# Editing a minibinder against a streptococcal transaldolase

An arginine on a loop marks this site on the probable transaldolase of Streptococcus pyogenes serotype M5. The surrounding surface includes further arginines, several acidic residues and a scattering of nonpolar side chains. A 92-residue minibinder was edited against it in steps, and each variant was compared with the incumbent, the best design so far. All structures and outcomes here were predicted by computation, and none was measured.

Target sequence: MKFFLDTANVAAIKAINELGVVDGVTTNPTIISREGRDFETVIKEICDIVDGPISAEVTGLTADAMVEEARSIAKWHDNVVVKIPMTTEGLKATNILSKEGIKTNVTLIFTVSQGLMAMKAGATYISPFIGRLEDIGTDAYQLISDLREIIDLYDFQAEIIAASIRTTAHVEAVAKLGAHIATIPDPLFAKMTQHPLTTNGLKTFMEDWASFKK

Starting binder: GKQELIEKVVDAIETAAEEAAALAEKAEDPDDAYMAEYNLYEQLDFVEYLAENGTDEEIVLVFRRMQRTMKEYGIPESEEVRAAEEQVAEEQ

Predicted complex (target, then binder):
Amino acid sequence: MKFFLDTANVAAIKAINELGVVDGVTTNPTIISREGRDFETVIKEICDIVDGPISAEVTGLTADAMVEEARSIAKWHDNVVVKIPMTTEGLKATNILSKEGIKTNVTLIFTVSQGLMAMKAGATYISPFIGRLEDIGTDAYQLISDLREIIDLYDFQAEIIAASIRTTAHVEAVAKLGAHIATIPDPLFAKMTQHPLTTNGLKTFMEDWASFKK
Amino acid sequence: GKQELIEKVVDAIETAAEEAAALAEKAEDPDDAYMAEYNLYEQLDFVEYLAENGTDEEIVLVFRRMQRTMKEYGIPESEEVRAAEEQVAEEQ
Repeated sequence: MKFFLDTANVAAIKAINELGVVDGVTTNPTIISREGRDFETVIKEICDIVDGPISAEVTGLTADAMVEEARSIAKWHDNVVVKIPMTTEGLKATNILSKEGIKTNVTLIFTVSQGLMAMKAGATYISPFIGRLEDIGTDAYQLISDLREIIDLYDFQAEIIAASIRTTAHVEAVAKLGAHIATIPDPLFAKMTQHPLTTNGLKTFMEDWASFKK
Repeated sequence: GKQELIEKVVDAIETAAEEAAALAEKAEDPDDAYMAEYNLYEQLDFVEYLAENGTDEEIVLVFRRMQRTMKEYGIPESEEVRAAEEQVAEEQ
């Protein structure tokens, strides 16, 4: 499984990338807006830090607007993946961009049929949402399992980015269910390295080592 | 109605997320507060999606999950949460 960071905080990306486990970054308009920074500048900085797919989302609502934005965004760096919302217009845009060789990430997927349509439109990545489905009582893990089975059955090239990740348990579950990628908020990356038994065990080792004098 | 429910729930979640951000700035170990902020903004974005693509019942479910997130992370209740609770009770 690959790990993406779901943030636009450049300092956090730099710090977590030093762990050697970051394979890419996803952003969204909300995250970019909250950082109060220029969109193109932030995406280019992220591309300089992380050598892997970097998702940048279009803001247009029509297929023509999405395609025009996507063509511009795709030129910012070879690693850029254009993130497109799951709508009728988004599918039209994905189909056009796929034929032009522009990589896309179709996001806001909540059902198997949405994911299947995005795969058929030529999406490079599909992003089913876990935490949001759980918020409304829907089995998000069944969605991951079904999408992976379909990809394997029909040899689709699309890869699953499990999104809306809120807990370490989410990451562990989707890894076992065959999501190709999990996109993970930066505070959760820190928690994924931690356990009280690890911390206490290290403390005990260091105390024992310090007392290991004749 | 639906529009009033959406506005009250959005206000409640946004206020909770801003409170989580403020707690993170003051905390000695801010990771929990940052995680609360992230989860609350994710739920805010979802309510905005459901406003156009979902049902009132789904919006109420997200509001209940937001209240649980607040409790889990120790986010204090706000006037906006109480107003949203009153609106939810009226819609039921």

The starting binder met the target mainly through helix 2, with contacts running from D32 to Y49. Its helix 3 added E58, L61 and R65.

## 1. Y34→E

The verdict on Y34→E was slightly improved predicted binding. On binder helix 2, the tyrosine had rested against target P187, and the glutamate did the same. Trading an aromatic ring for a flexible acid thus left the partner unchanged, and the contacts did not explain the small gain. E34 was carried forward.

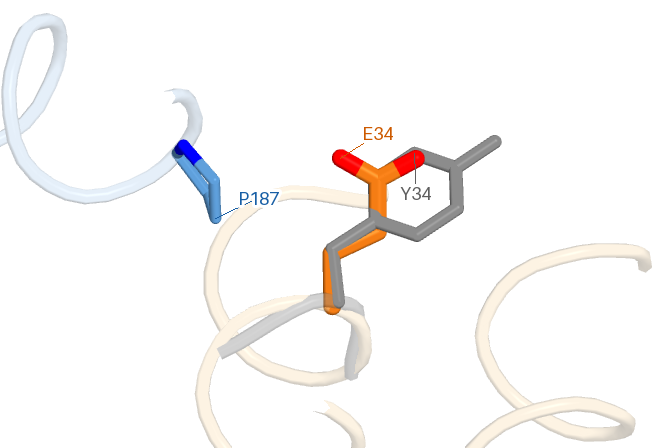
Y34→E beside target P187, with the old side chain in gray, the new one in orange and the target in blue. In every panel, a dashed line is a polar contact in that particular model; the description keeps to bonds found in a majority of the models.

## 2. N39→Y

The sequence containing N39→Y was predicted to bind more loosely. Like the asparagine, the helix 2 tyrosine lay against target R166, and it added a hydrogen bond to that residue's backbone. However, binder M35 and Q43 lost touch with R166, and the positive charge of binder R65 came near it. The bulky ring may have disturbed its neighbours. N39 stayed.

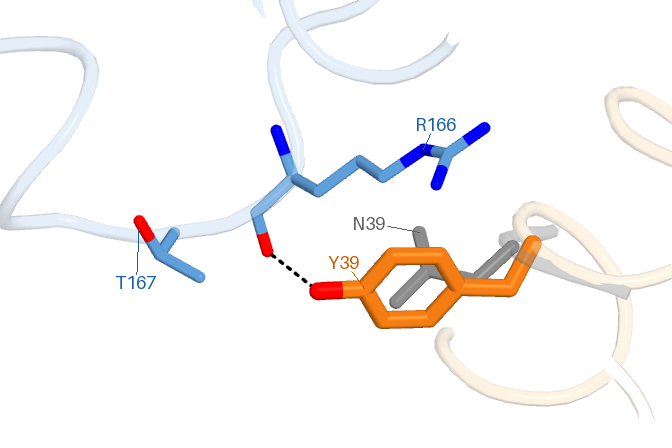
N39→Y beside target R166 and T167.

## 3. E42→A

Edited by E42→A, the binder was expected to bind less strongly. From the middle of helix 2, the glutamate had formed salt bridges with target R132 and R166 and a hydrogen bond with target S164. Alanine only grazed R166. New contacts appeared elsewhere, but they apparently could not replace a negative charge between two arginines. The edit was dropped.

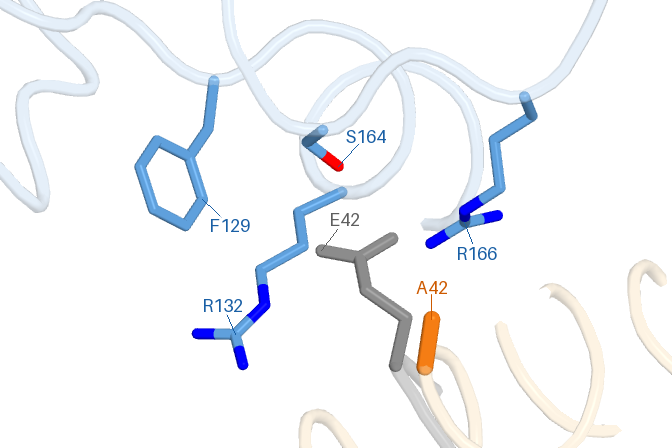
E42→A among target F129, R132, S164 and R166.

## 4. E42→W

For E42→W, the computed verdict was greatly reduced binding. Tryptophan leaned on target N28 and R132 but made none of the glutamate's salt bridges, nor its hydrogen bond. Since it fared worse than alanine, fitting a large ring into this polar spot probably carried a cost beyond the lost charge. The incumbent stood.

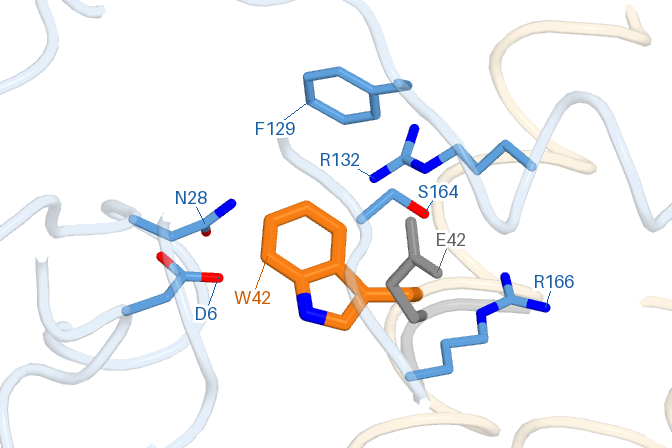
E42→W with target N28, R132, S164 and R166 among the residues drawn.

## 5. N39→T

With N39→T, the modelled binder held the target more tightly. Threonine kept the contact with target R166, while binder Q43 lost its own. No new contact accounted for the gain, though a compact, branched side chain may sit against the arginine more comfortably than asparagine or tyrosine. T39 joined E34 in the incumbent.

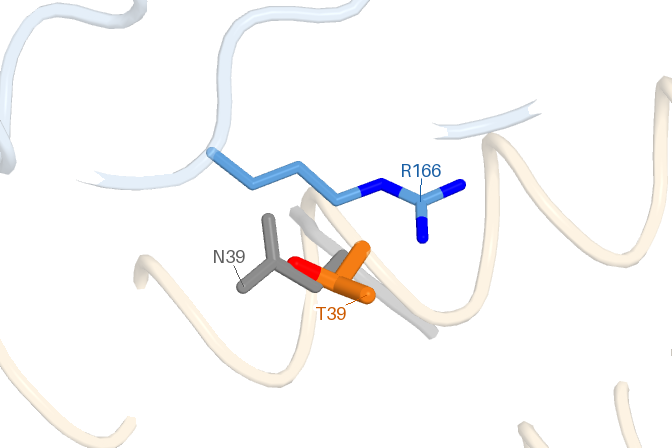
N39→T next to target R166.

## 6. L61→I

After L61→I, the binder was predicted to bind far less strongly. Both side chains reached from helix 3 to target I136, but binder E58 lost its contact with I136 in the variant. Isoleucine branches closer to the backbone than leucine, so the penalty plausibly came from shape, their size and nonpolar character being alike. L61 was retained.

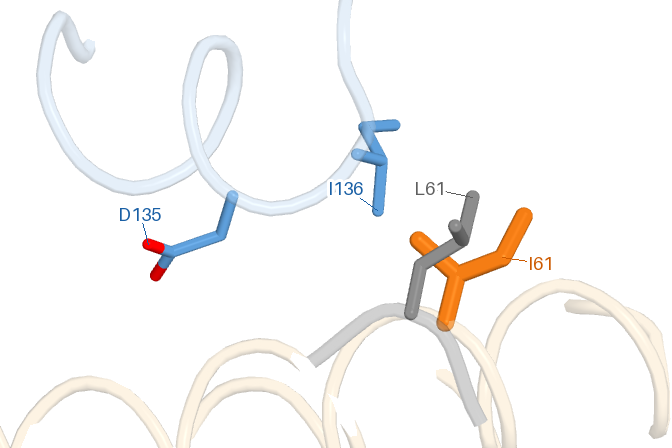
L61→I beside target D135 and I136.

## 7. E58→A

The verdict on E58→A was reduced predicted binding. The helix 3 glutamate had lain against target I136, which alanine could scarcely reach. Charged side chains also have nonpolar carbons, and those of E58 probably helped cover the isoleucine. The incumbent kept E58.

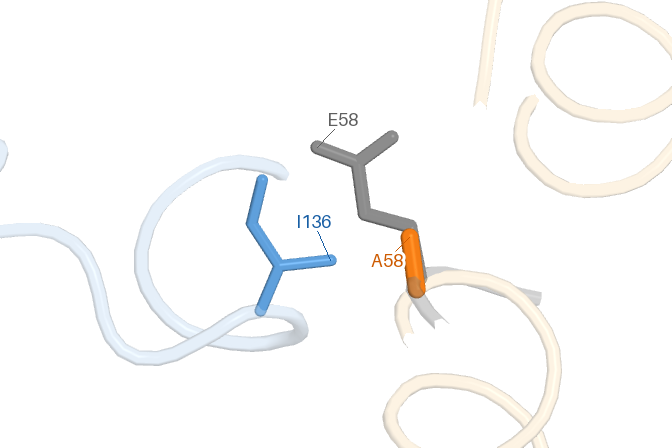
E58→A next to target I136.

## 8. R65→S

The sequence containing R65→S bound about as tightly in the prediction. On helix 3, arginine had formed a salt bridge with target D135. Serine still touched D135 and offered a hydrogen bond instead, while binder Q43 also settled against it. One polar interaction may have stood in for the other. With no clear gain, R65 stayed.

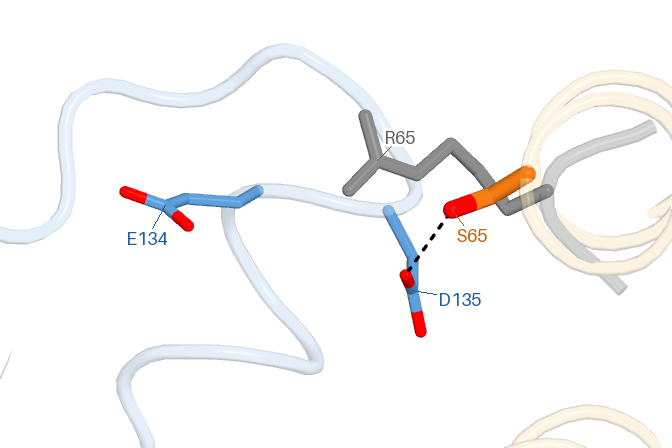
R65→S near target E134 and D135.

## 9. E42→D

Edited by E42→D, the binder was expected to bind more strongly. Aspartate preserved the salt bridges to target R132 and R166 and the hydrogen bond to target S164, giving up only the close packing against S164. Unlike alanine and tryptophan it kept the charge, and being a carbon shorter than glutamate, it may have had less flexibility to lose on binding. The incumbent now carried E34, T39 and D42.

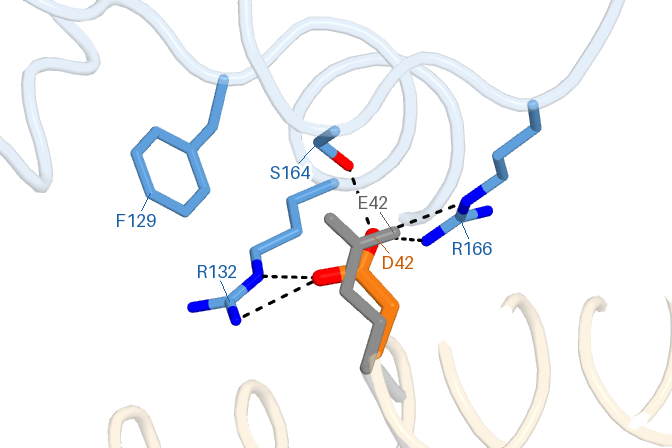
E42→D among target F129, R132, S164 and R166.

## 10. Y49→F

For Y49→F, the computed verdict was essentially unchanged binding. Either ring at this helix 2 position rested on target L108 and F110. The edit removed only the hydroxyl, which suggested that the ring was what this nonpolar patch made use of. Y49 remained.

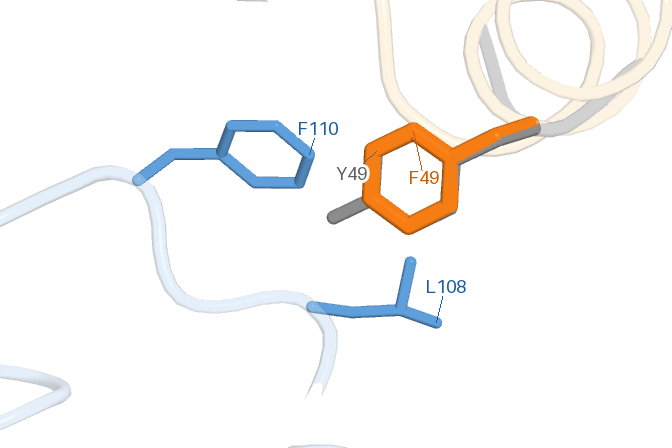
Y49→F against target L108 and F110.

## 11. D31→L

The variant containing D31→L had about the same predicted affinity. Near the beginning of helix 2, aspartate had touched target P187, and leucine extended that contact to target A190 and K191. Binder E34 also ceased to sit close to the like charge of target D186. The contacts did not explain why these seemingly favorable changes brought no gain. D31 stayed.

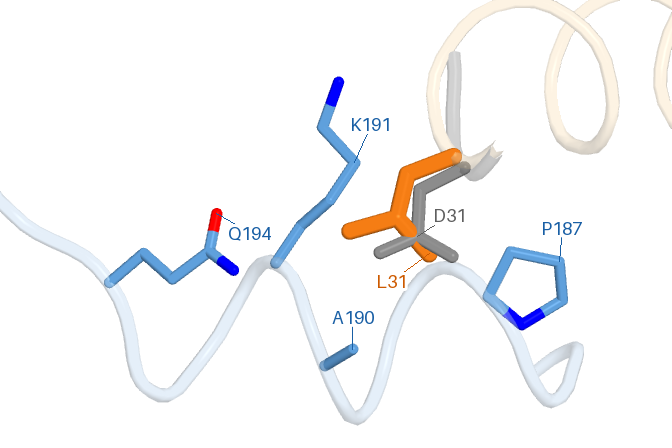
D31→L near target P187, A190, K191 and Q194.

## 12. L61→I

When L61→I was applied to the incumbent carrying D42, the binder was predicted to bind less strongly. As in step 6, isoleucine still met target I136 while binder E58 lost it. A salt bridge between binder R65 and target D135 did not rescue the variant. The loss was milder this time, but its recurrence supported a preference for leucine's shape. L61 was kept.

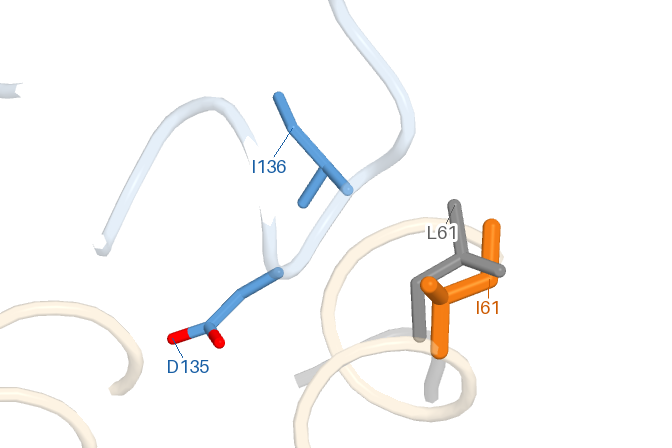
L61→I with target D135 and I136.

## 13. E34→Y

The verdict on E34→Y was roughly unchanged predicted binding. Restoring tyrosine kept the contact with target P187 and removed a negative charge from beside target D186. This reversed step 1 without a matching loss, so the slight earlier advantage was perhaps marginal or dependent on the surrounding sequence. E34 remained.

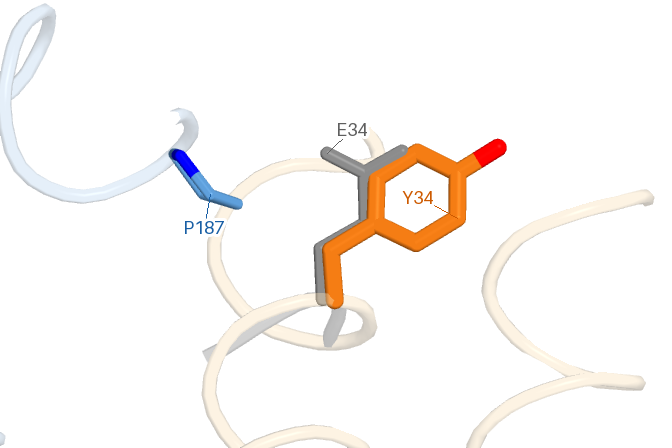
E34→Y beside target P187.

## 14. T39→I

With T39→I, the modelled binder held the target about as tightly. Isoleucine lay against target R166 as threonine had. Both branch at the first side-chain carbon, but isoleucine has no hydroxyl, so the benefit in step 5 more likely came from shape than from hydrogen bonding. T39 stayed.

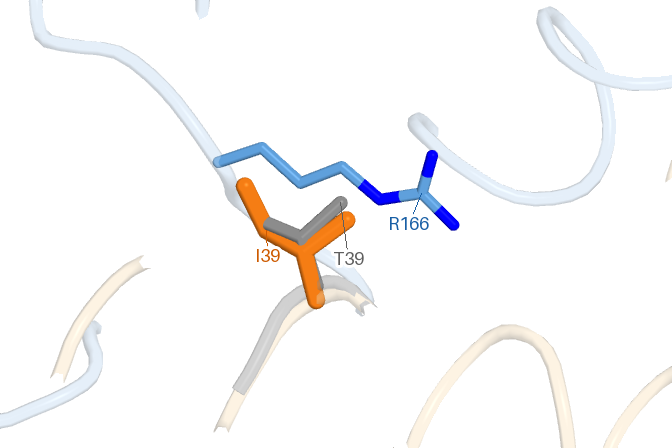
T39→I next to target R166.

## 15. Q43→W

After Q43→W, the binder was expected to bind far less strongly. The helix 2 tryptophan still hydrogen-bonded to target D135 and also reached target R166. Along the same helix, however, M35, D42 and F46 lost their packing against target L188, R132 and F110, respectively. The large ring probably gained its contact by unseating its neighbours. The edit was dropped.

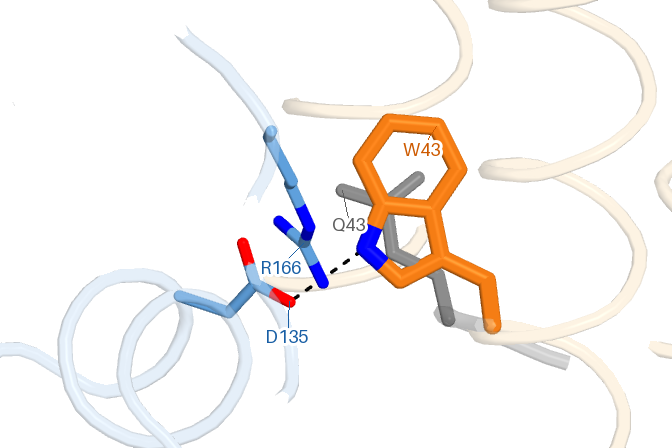
Q43→W beside target D135 and R166.

## 16. F46→M

For F46→M, the computed verdict was reduced binding. From helix 2, phenylalanine had touched target F110, R132 and I136. Methionine kept R132 and I136 but missed F110, and binder Q43 lost its hydrogen bond to target D135. A flexible nonpolar chain seemed an incomplete substitute for a broad, rigid ring. F46 was retained.

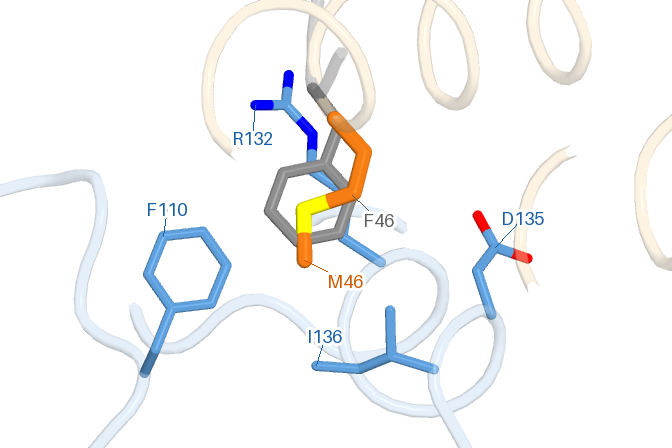
F46→M among target F110, R132, D135 and I136.

## 17. Y38→K

The sequence containing Y38→K was predicted to bind more loosely. The helix 2 tyrosine had hydrogen-bonded to target D6 and rested against it and target P185. Lysine kept P185, touched target P187 and formed a salt bridge with target D186, but left D6. The new charge pair was apparently worth less than the ring and its hydroxyl. Y38 stayed.

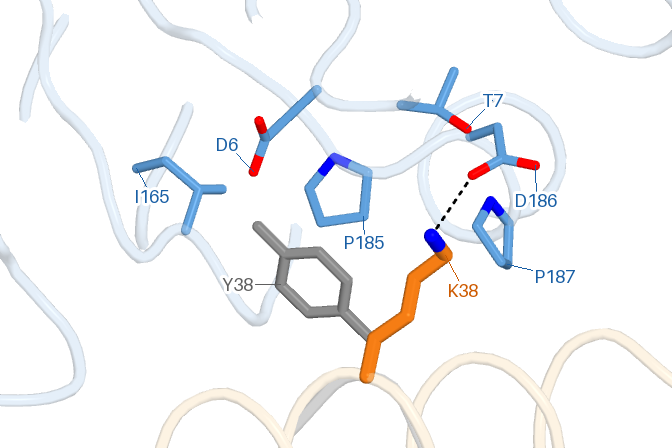
Y38→K with target D6, P185, D186 and P187 among the residues drawn.

## 18. F46→D

Edited by F46→D, the binder was expected to bind far less strongly. Aspartate still touched target R132, but lost target F110 and I136 and placed its charge near target D135. The Q43 hydrogen bond from the binder to D135 also disappeared. Lost nonpolar contact together with repulsion would explain a larger penalty than methionine paid. The incumbent stood.

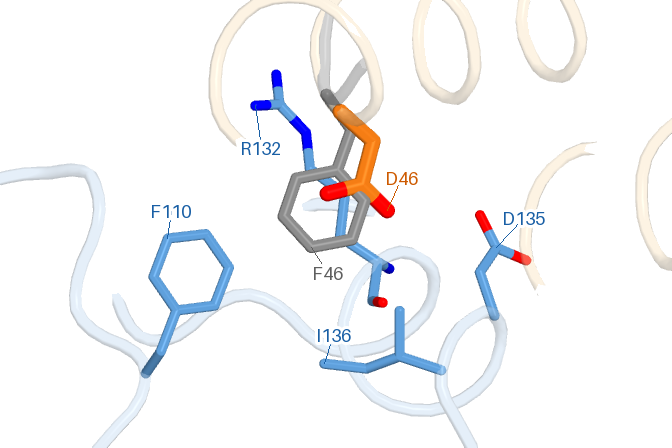
F46→D among target F110, R132, D135 and I136.

## 19. E34→L

The verdict on E34→L was about the same predicted binding. Leucine kept the contact with target P187 and removed the like charge near target D186, while binder M35 lost touch with P187. Acidic, aromatic and aliphatic residues had all fared similarly here, suggesting a tolerant position. E34 was kept.

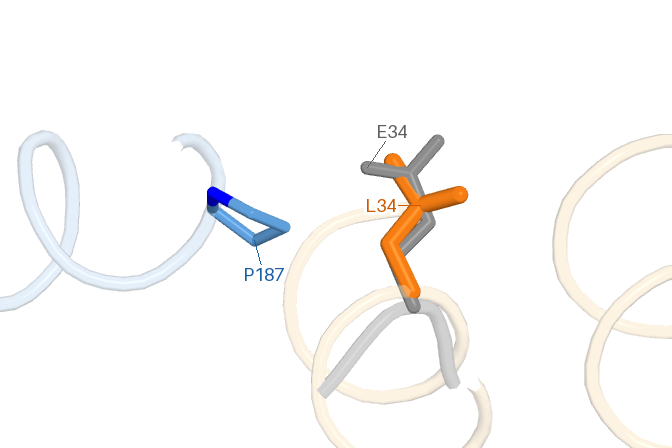
E34→L beside target P187.

## The final design

Best sequence in the series: GKQELIEKVVDAIETAAEEAAALAEKAEDPDDAEMAEYTLYDQLDFVEYLAENGTDEEIVLVFRRMQRTMKEYGIPESEEVRAAEEQVAEEQ

This was the incumbent from step 9, carrying Y34→E, N39→T and E42→D. Its predicted binding was far better than that of the start, and its interface was modelled with confidence.

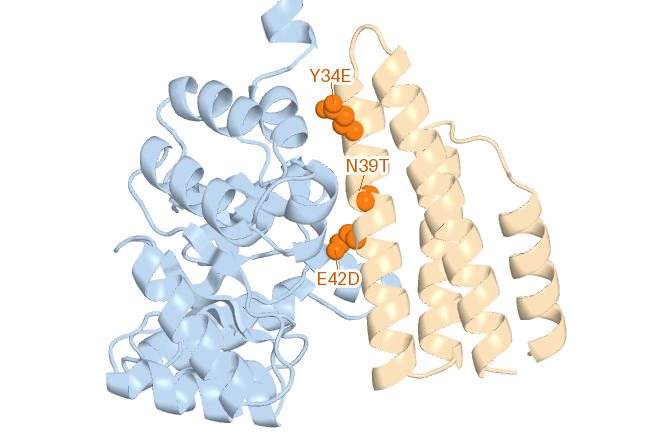
The final complex, with the target in pale blue, the binder in pale orange and the side chains that differ from the start as orange spheres.

## What this target wants from a binder

The predictions favored an acid at binder position 42, engaging target R132, R166 and S164, with aspartate preferred to glutamate. Nearby, they favored a compact, branched residue at binder position 39, either threonine or isoleucine, against target R166.

On the nonpolar patch, they favored phenylalanine at binder position 46, spanning target F110 and I136, with binder L61 and E58 also covering I136. Tyrosine and phenylalanine served equally at binder position 49. Tyrosine, which reached target D6, was preferred to lysine at binder position 38, and glutamine to tryptophan at 43, beside target D135. Binder positions 31, 34 and 65 tolerated the substitutions tried.

The predictions argued against bulky rings at binder positions 39, 42 and 43, removing the charge at 42, shortening 58 to alanine, isoleucine at 61, and replacing the ring at 46, especially with an acid. Extra contacts at an edited position were a poor guide when its neighbours lost theirs.